Side-Chain Recognition Between a Minibinder and a Mannheimia Restriction Endonuclease

The starting design was an 86-residue minibinder that laid its strands and loops against a restriction endonuclease from Mannheimia. All structures and binding outcomes here were computed, not measured.

Target sequence: MKLYKTKPLISNTPLFCPKEWMNNHNENGMLLRLIANMRLLGEFLRKTHPTFFSISDYKGVLATILIPSKELHQNLNKPGDIDMLIIPYTENNIVFSESLAVEAKVIRASYEQQGKSPKKFGFTQAQGLYDIGFPYVAICHFIVSDISPSHTWEKMLVGTVGNNDTLHSLRECFIDRLPLSLIERAQGRLLNNRKNPHIGVCSCYMNSNYHSNDELFIPEGSVCTKNMSDLEFVAYIEEYYRKNWRKFFNILKNKPHE

Starting design: MIDIKVNAWQDEDDDGSVYSAQASDPDLDALFRLFQEDDKIYVVAFFGNNSIEESVLEKISDDSFEGDKYSLFKNEDGELILRIKD

Computed backbone of the complex, before any changes:
Amino acid sequence: MKLYKTKPLISNTPLFCPKEWMNNHNENGMLLRLIANMRLLGEFLRKTHPTFFSISDYKGVLATILIPSKELHQNLNKPGDIDMLIIPYTENNIVFSESLAVEAKVIRASYEQQGKSPKKFGFTQAQGLYDIGFPYVAICHFIVSDISPSHTWEKMLVGTVGNNDTLHSLRECFIDRLPLSLIERAQGRLLNNRKNPHIGVCSCYMNSNYHSNDELFIPEGSVCTKNMSDLEFVAYIEEYYRKNWRKFFNILKNKPHE
Amino acid sequence: MIDIKVNAWQDEDDDGSVYSAQASDPDLDALFRLFQEDDKIYVVAFFGNNSIEESVLEKISDDSFEGDKYSLFKNEDGELILRIKD
């Protein structure tokens, strides 16, 4: 039976969000922005998926959002929807047994209120995803904030990494360190509150309004441990994909130095 | 009735892959993705109210497709238009 894929997203293809998602910086908007940013998605997977970059011939991932639990299996008792599902693929196969389910939360912080945390961290929902049989389960906390006053920016040395890891073009830049600080705070809270060590956790910074420099801030994370998933549940993931493949975005694996 | 211009149309390749294109309107609370498969166009809509819907358009001429909620056609300038009937 032939399994289709959408064509990969490319750099020249615009991806718009519903107005509600952009204006509110809600979880769905953050997830769609993650899907649309191949480099950031790659860093997210490096921090959460234990095998995607290390030992596999994966060519990319198939990702979708807003999966009603009932569409996977009518007898699921877990409340709510699956926020995001990521399925890696190789040249010849879609690897449903390596699927990653993601629970997402948004932290709305600011320079003046750097200690903001979500009311609920998402562990109850993530445990439910783990219990029903997803191979990998992670929580992602997306962080949005304003920009620190310019006088608080720190001078940092930056350079370009060339071939063979040669560093060159060193220069000094003033960088807003607030995003890095917020990532560290969010990741610390996730690690301190995690009860199930098999559930991955990740903290990603998202620019709220076309942050200057278009800088990528590297997420912090802790990888998932493979669930002893039921072959029957993996087959439900495959059935869902077969029926709903047009809802999935195709994102190529970010190649080194590209 | 709302007409939106389809952006970034991608051609079908020979291995049976489908087209994908994105249509959007800044005043709509939706993202649309379009996929052609034979003489059908599938419209997948992501709405701001957190619903996702798929609709099927059937070919009615060389340049137009018609369904219950949408139609797809070329305008006078040759631009591809997704028309929302509601």

The binder's Phe35, Tyr42 and Val44 packed on target Arg246, which formed salt bridges with binder Glu37 and Glu54. Binder Leu31 and Phe46 met target Leu15 and Phe249, respectively, while binder Gly48 and Asn50 hydrogen-bonded to target Trp21. Each mutant was compared with the template, the best design up to that point.

1. Introducing tryptophan in place of Phe35 and tyrosine in place of Gly48 loosened predicted binding. Trp35 exchanged target Thr6 for Trp245, and Tyr48 reached target Asn24 and Asn26 but lost glycine's backbone hydrogen bond to Trp21. The binder shifted, suggesting that the added bulk fitted poorly.

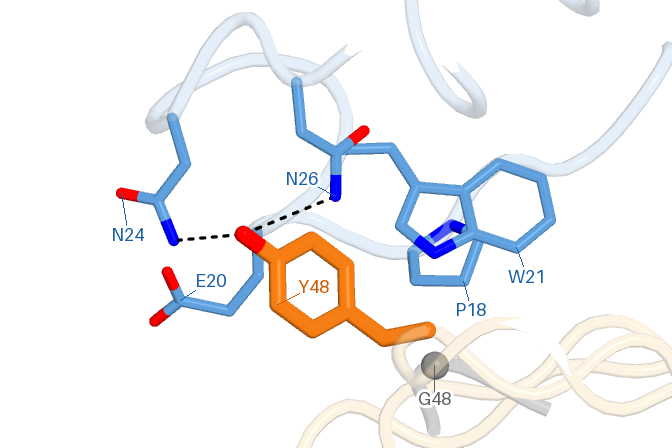
Tyrosine in place of Gly48 near target Trp21, Asn24 and Asn26, with the old side chain gray, the new orange and target residues blue. Throughout, dashed lines are the polar contacts of just the one model drawn; some don't hold up in repeat predictions, and the text doesn't count them.

2. The mutant with arginine in place of Gln22 and tyrosine in place of Phe35, modelled with the target, seemed a weaker binder. Arg22 lay against target Leu15, a nonpolar partner for a charged residue, and lost the hydrogen bond to Pro14. Tyr35 gained a bond to the target's Arg246 backbone but left Thr6.

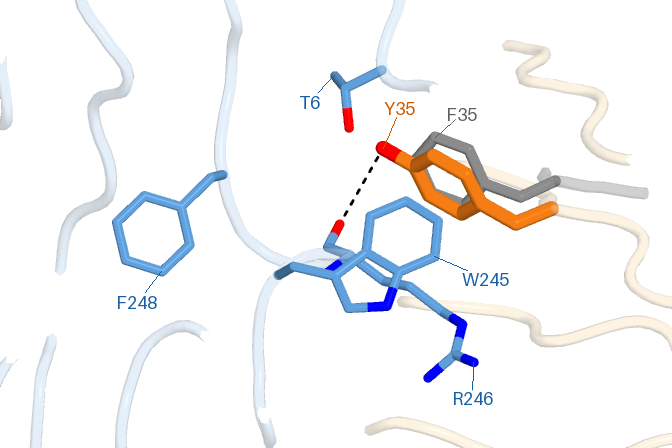
Tyrosine in place of Phe35, with target Thr6, Trp245 and Arg246.

3. With glutamine in place of Val44 and valine in place of Gly48, the mutant ranked far below the template for predicted binding. No reliable pose emerged. Val44 had packed on target Arg246, and Gly48 may have allowed a loop shape that branched valine resists.

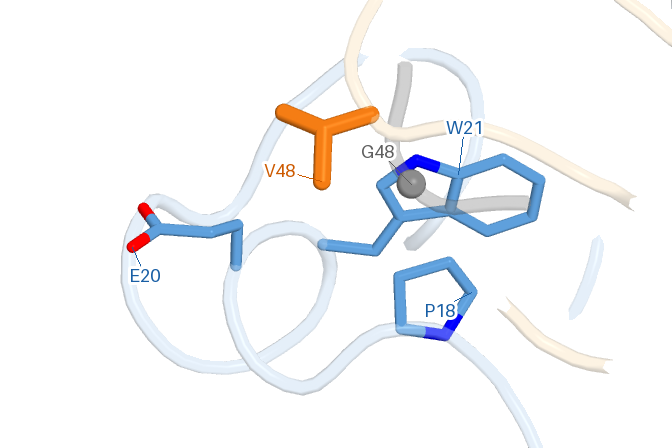
Valine in place of Gly48, with target Pro18, Glu20 and Trp21.

4. The mutant carrying glutamate in place of Tyr42 and asparagine in place of Gly48 was predicted to bind far less strongly. It docked differently: Glu42 left target Arg246 for a salt bridge with Lys19, and Asn48 left Trp21 for Leu9 and Ile10. These contacts apparently could not replace the original arrangement.

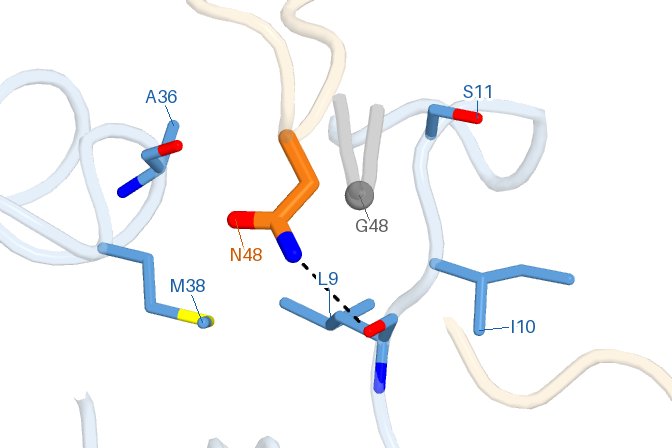
Asparagine in place of Gly48 near target Leu9 and Ile10, with the old binder laid onto the new pose.

5. With threonine in place of Phe35 and tyrosine in place of Asn50, predicted affinity was severely compromised. The complex could not be modelled with confidence. Asn50 had hydrogen-bonded to target Trp21 and Asn28, a role tyrosine might be too large to fill, though Thr35 could share the blame.

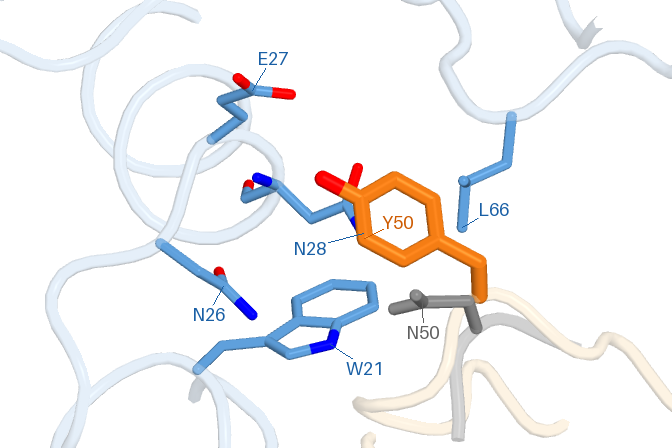
Tyrosine in place of Asn50 near target Trp21, Asn28 and Leu66, with the mutant laid onto the earlier pose.

6. The mutant with leucine in place of Ala8 and tyrosine in place of Gly16 looked about level with the template in prediction. Leu8, like alanine, found no lasting partner. Tyr16 packed on target Trp245 as binder Val18 lost it, perhaps an even trade. The starting design remained the template.

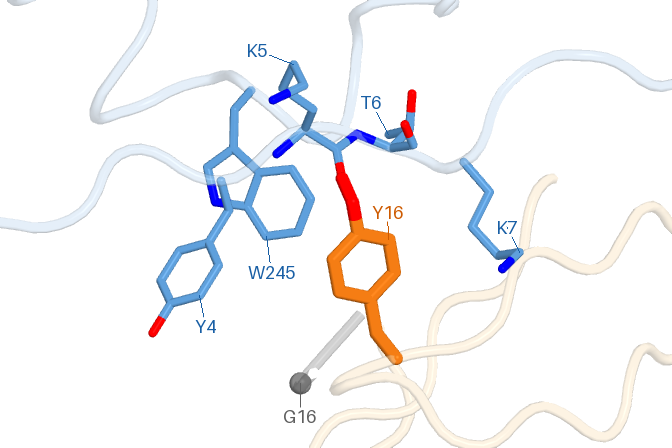
Tyrosine in place of Gly16 near target Tyr4 and Trp245, with the old binder laid onto the new pose.

7. Introducing tyrosine in place of Asn7, valine in place of Ser20 and lysine in place of Arg33 tightened predicted binding. Asn7 had only grazed target Phe16, whereas Tyr7 packed on Thr13 and Pro14. Lys33 kept arginine's contacts with target Phe248 and Phe249 and added a hydrogen bond to the Arg246 backbone. Val20 made no stable contact. The credit could not be divided, and all three entered the template.

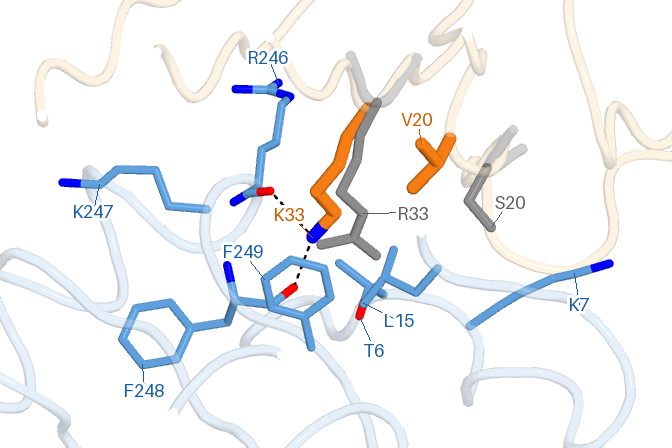
Lysine in place of Arg33 and valine in place of Ser20, with target Lys7, Arg246, Phe248 and Phe249.

8. Modelled with glutamine in place of Tyr7 and tryptophan in place of Gln10, the mutant seemed a weaker binder. Gln7 traded target Thr13 and Pro14 for Phe16, and Trp10 lost glutamine's contact with target Lys7. Binder Leu31 also left target Leu15. Reduced packing was a plausible cause.

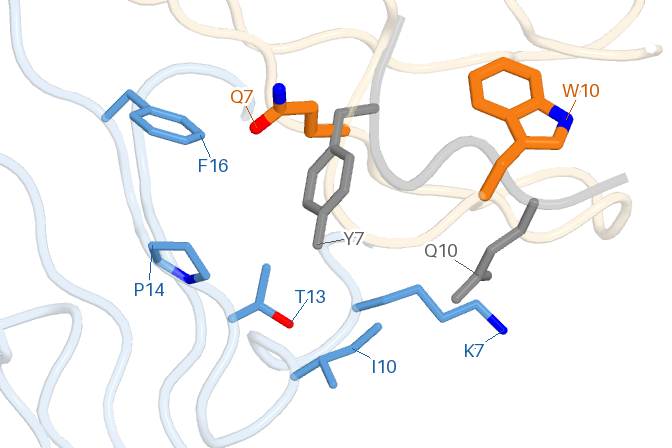
Tryptophan in place of Gln10 and glutamine in place of Tyr7, with target Lys7, Thr13, Pro14 and Phe16.

9. With glycine in place of Ala8 and phenylalanine in place of Gln22, the mutant ranked above the template for predicted binding. Gln22 had rested on target Phe16, but Phe22 settled against Leu9, Leu15 and Phe249, a hydrophobic patch suited to its ring. That probably outweighed Gly8 losing target Thr13, although neither substitution was tested alone. Both were carried forward.

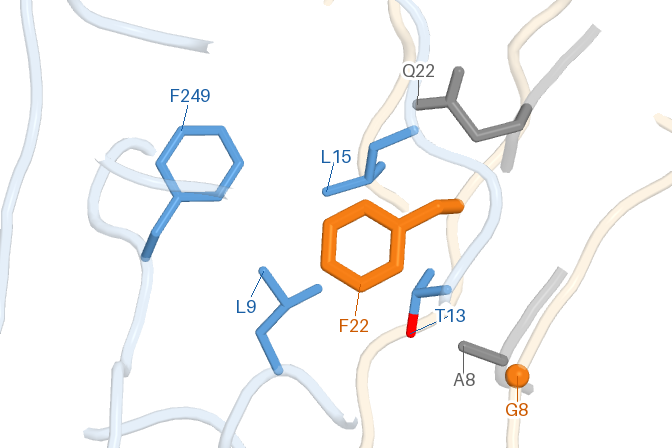
Phenylalanine in place of Gln22 and glycine in place of Ala8 near target Leu9, Thr13, Leu15 and Phe249, with the old binder laid onto the new pose.

10. The mutant carrying lysine in place of Asp11 and valine in place of Phe35 was predicted to bind more strongly, and became the template. Neither residue at position 11 engaged the target steadily, and Val35 kept phenylalanine's partners, target Thr6, Trp245 and Arg246. The contacts therefore left the gain unexplained.

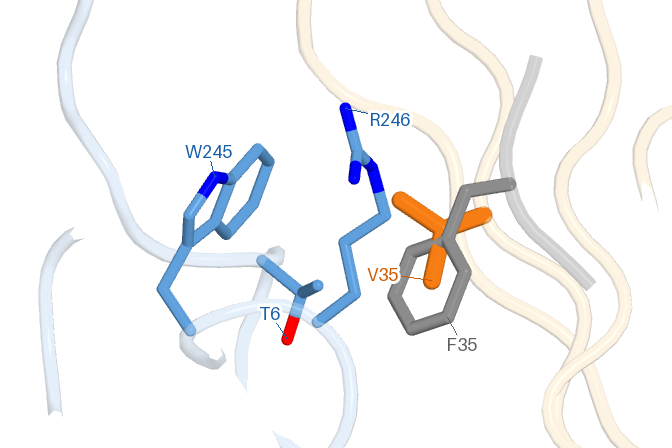
Valine in place of Phe35, with target Thr6, Trp245 and Arg246.

11. With tryptophan in place of Pro26 and arginine in place of Gly48, predicted affinity fell sharply. Position 26 moved from target Phe16 to Lys19, and the backbone hydrogen bond at position 48 switched from target Trp21 to Asn28. Binder Leu28 and Asp29 lost their bonds to the target's Lys19–Glu20 backbone, suggesting a dislodged loop.

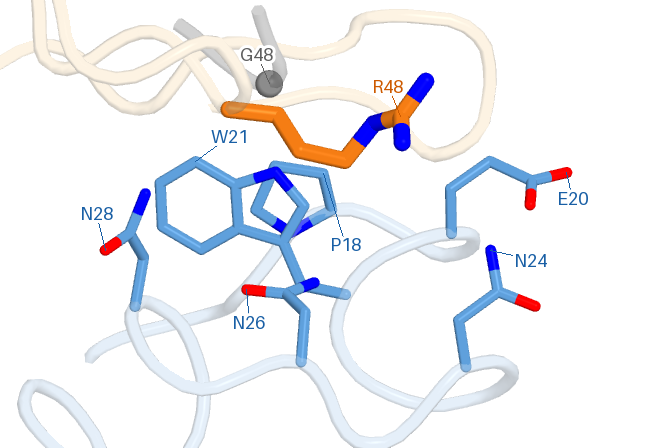
Arginine in place of Gly48, with target Glu20, Trp21 and Asn28.

12. The mutant with aspartate in place of Ala30 and glutamine in place of Val44 looked like a large step backward in prediction, and gave no dependable pose. Ala30 had only brushed target Pro18 and Lys19, while Val44 had packed on Arg246 and Lys247. As in mutant 3, a polar amide may have suited their aliphatic stems poorly.

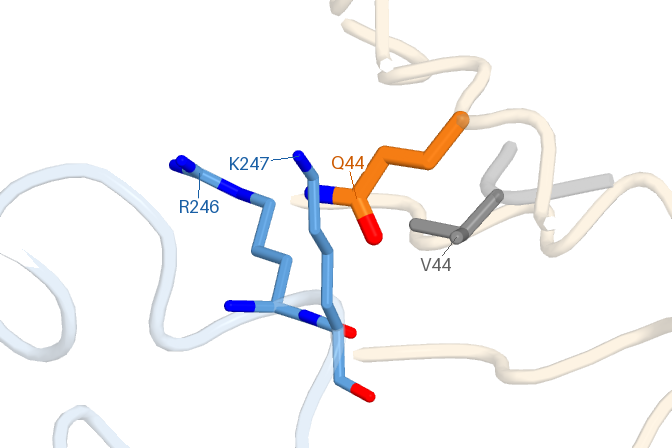
Glutamine in place of Val44, with target Arg246 and Lys247.

13. Introducing phenylalanine in place of Ser17, asparagine in place of Ala30 and valine in place of Leu31 greatly loosened predicted binding. Phe17 packed on target Lys7 but could not keep serine's hydrogen bond, and Asn30 remained marginal. Val31 exchanged target Leu32 for Pro18 and Trp21. Binder Leu28 and Asp29 again lost their bonds to the target backbone, probably at a cost.

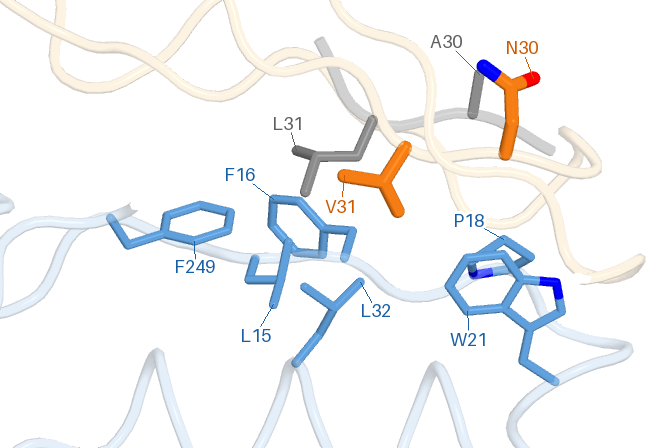
Valine in place of Leu31 and asparagine in place of Ala30, with target Leu15, Pro18, Trp21 and Leu32.

14. Modelled with tryptophan in place of Tyr42 and lysine in place of Gly48, the mutant seemed a far weaker binder. Trp42 still packed on target Arg246, and Lys48 formed a salt bridge with target Glu20. However, binder positions 48 and 50 both lost their hydrogen bonds to target Trp21, which the new charge pair apparently could not offset.

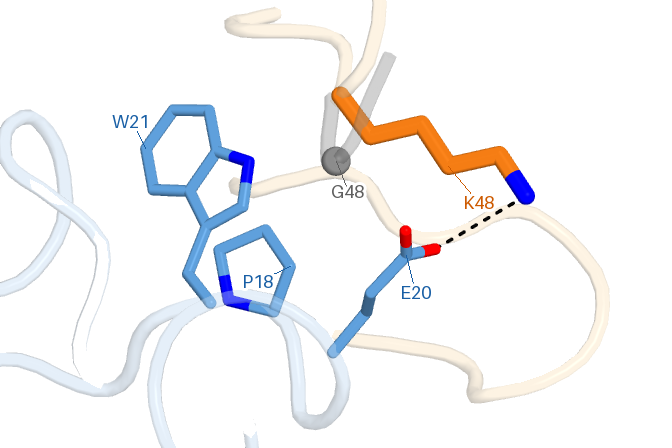
Lysine in place of Gly48, with target Pro18, Glu20 and Trp21.

The best design was mutant 10, which combined the substitutions of mutants 7, 9 and 10. Its interface was confidently modelled, and its predicted binding far surpassed that of the start.

Final design: MIDIKVYGWQKEDDDGSVYVAFASDPDLDALFKLVQEDDKIYVVAFFGNNSIEESVLEKISDDSFEGDKYSLFKNEDGELILRIKD

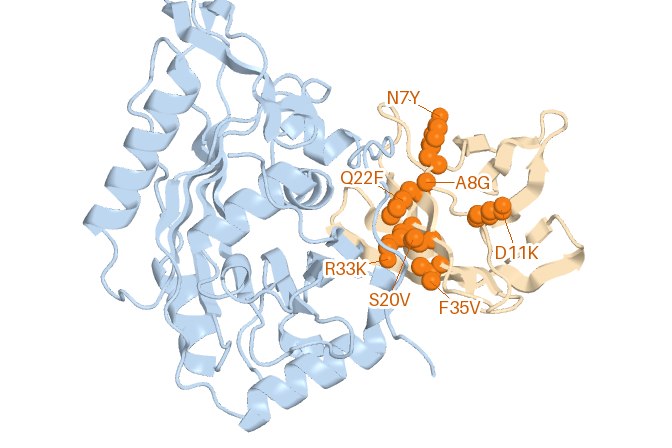
The whole final complex, with the target pale blue, the binder pale orange and side chains that differ from the start as orange spheres.

Although substitutions were always tested in combination, the predictions favored a consistent pattern. Hydrophobic binder residues at 22, 31 and 46 covered the target's Leu15–Phe249 patch, and tyrosine at 7 met Pro14. Around target Arg246, the favored binder had valines at 35 and 44, tyrosine at 42, glutamates at 37 and 54, and lysine at 33 to bond with the backbone. Binder Gly48 and Asn50 held target Trp21, Leu28 and Asp29 held the Lys19–Glu20 backbone, and Ser17 bonded to Lys7.

The predictions argued most consistently against replacing Gly48, since every mutant that did so fared worse, even with new hydrogen bonds or a salt bridge. They also disfavored mutants with glutamine at 44, with tryptophan, tyrosine or threonine at 35, or with a disrupted hold on the target's Lys19–Glu20 backbone.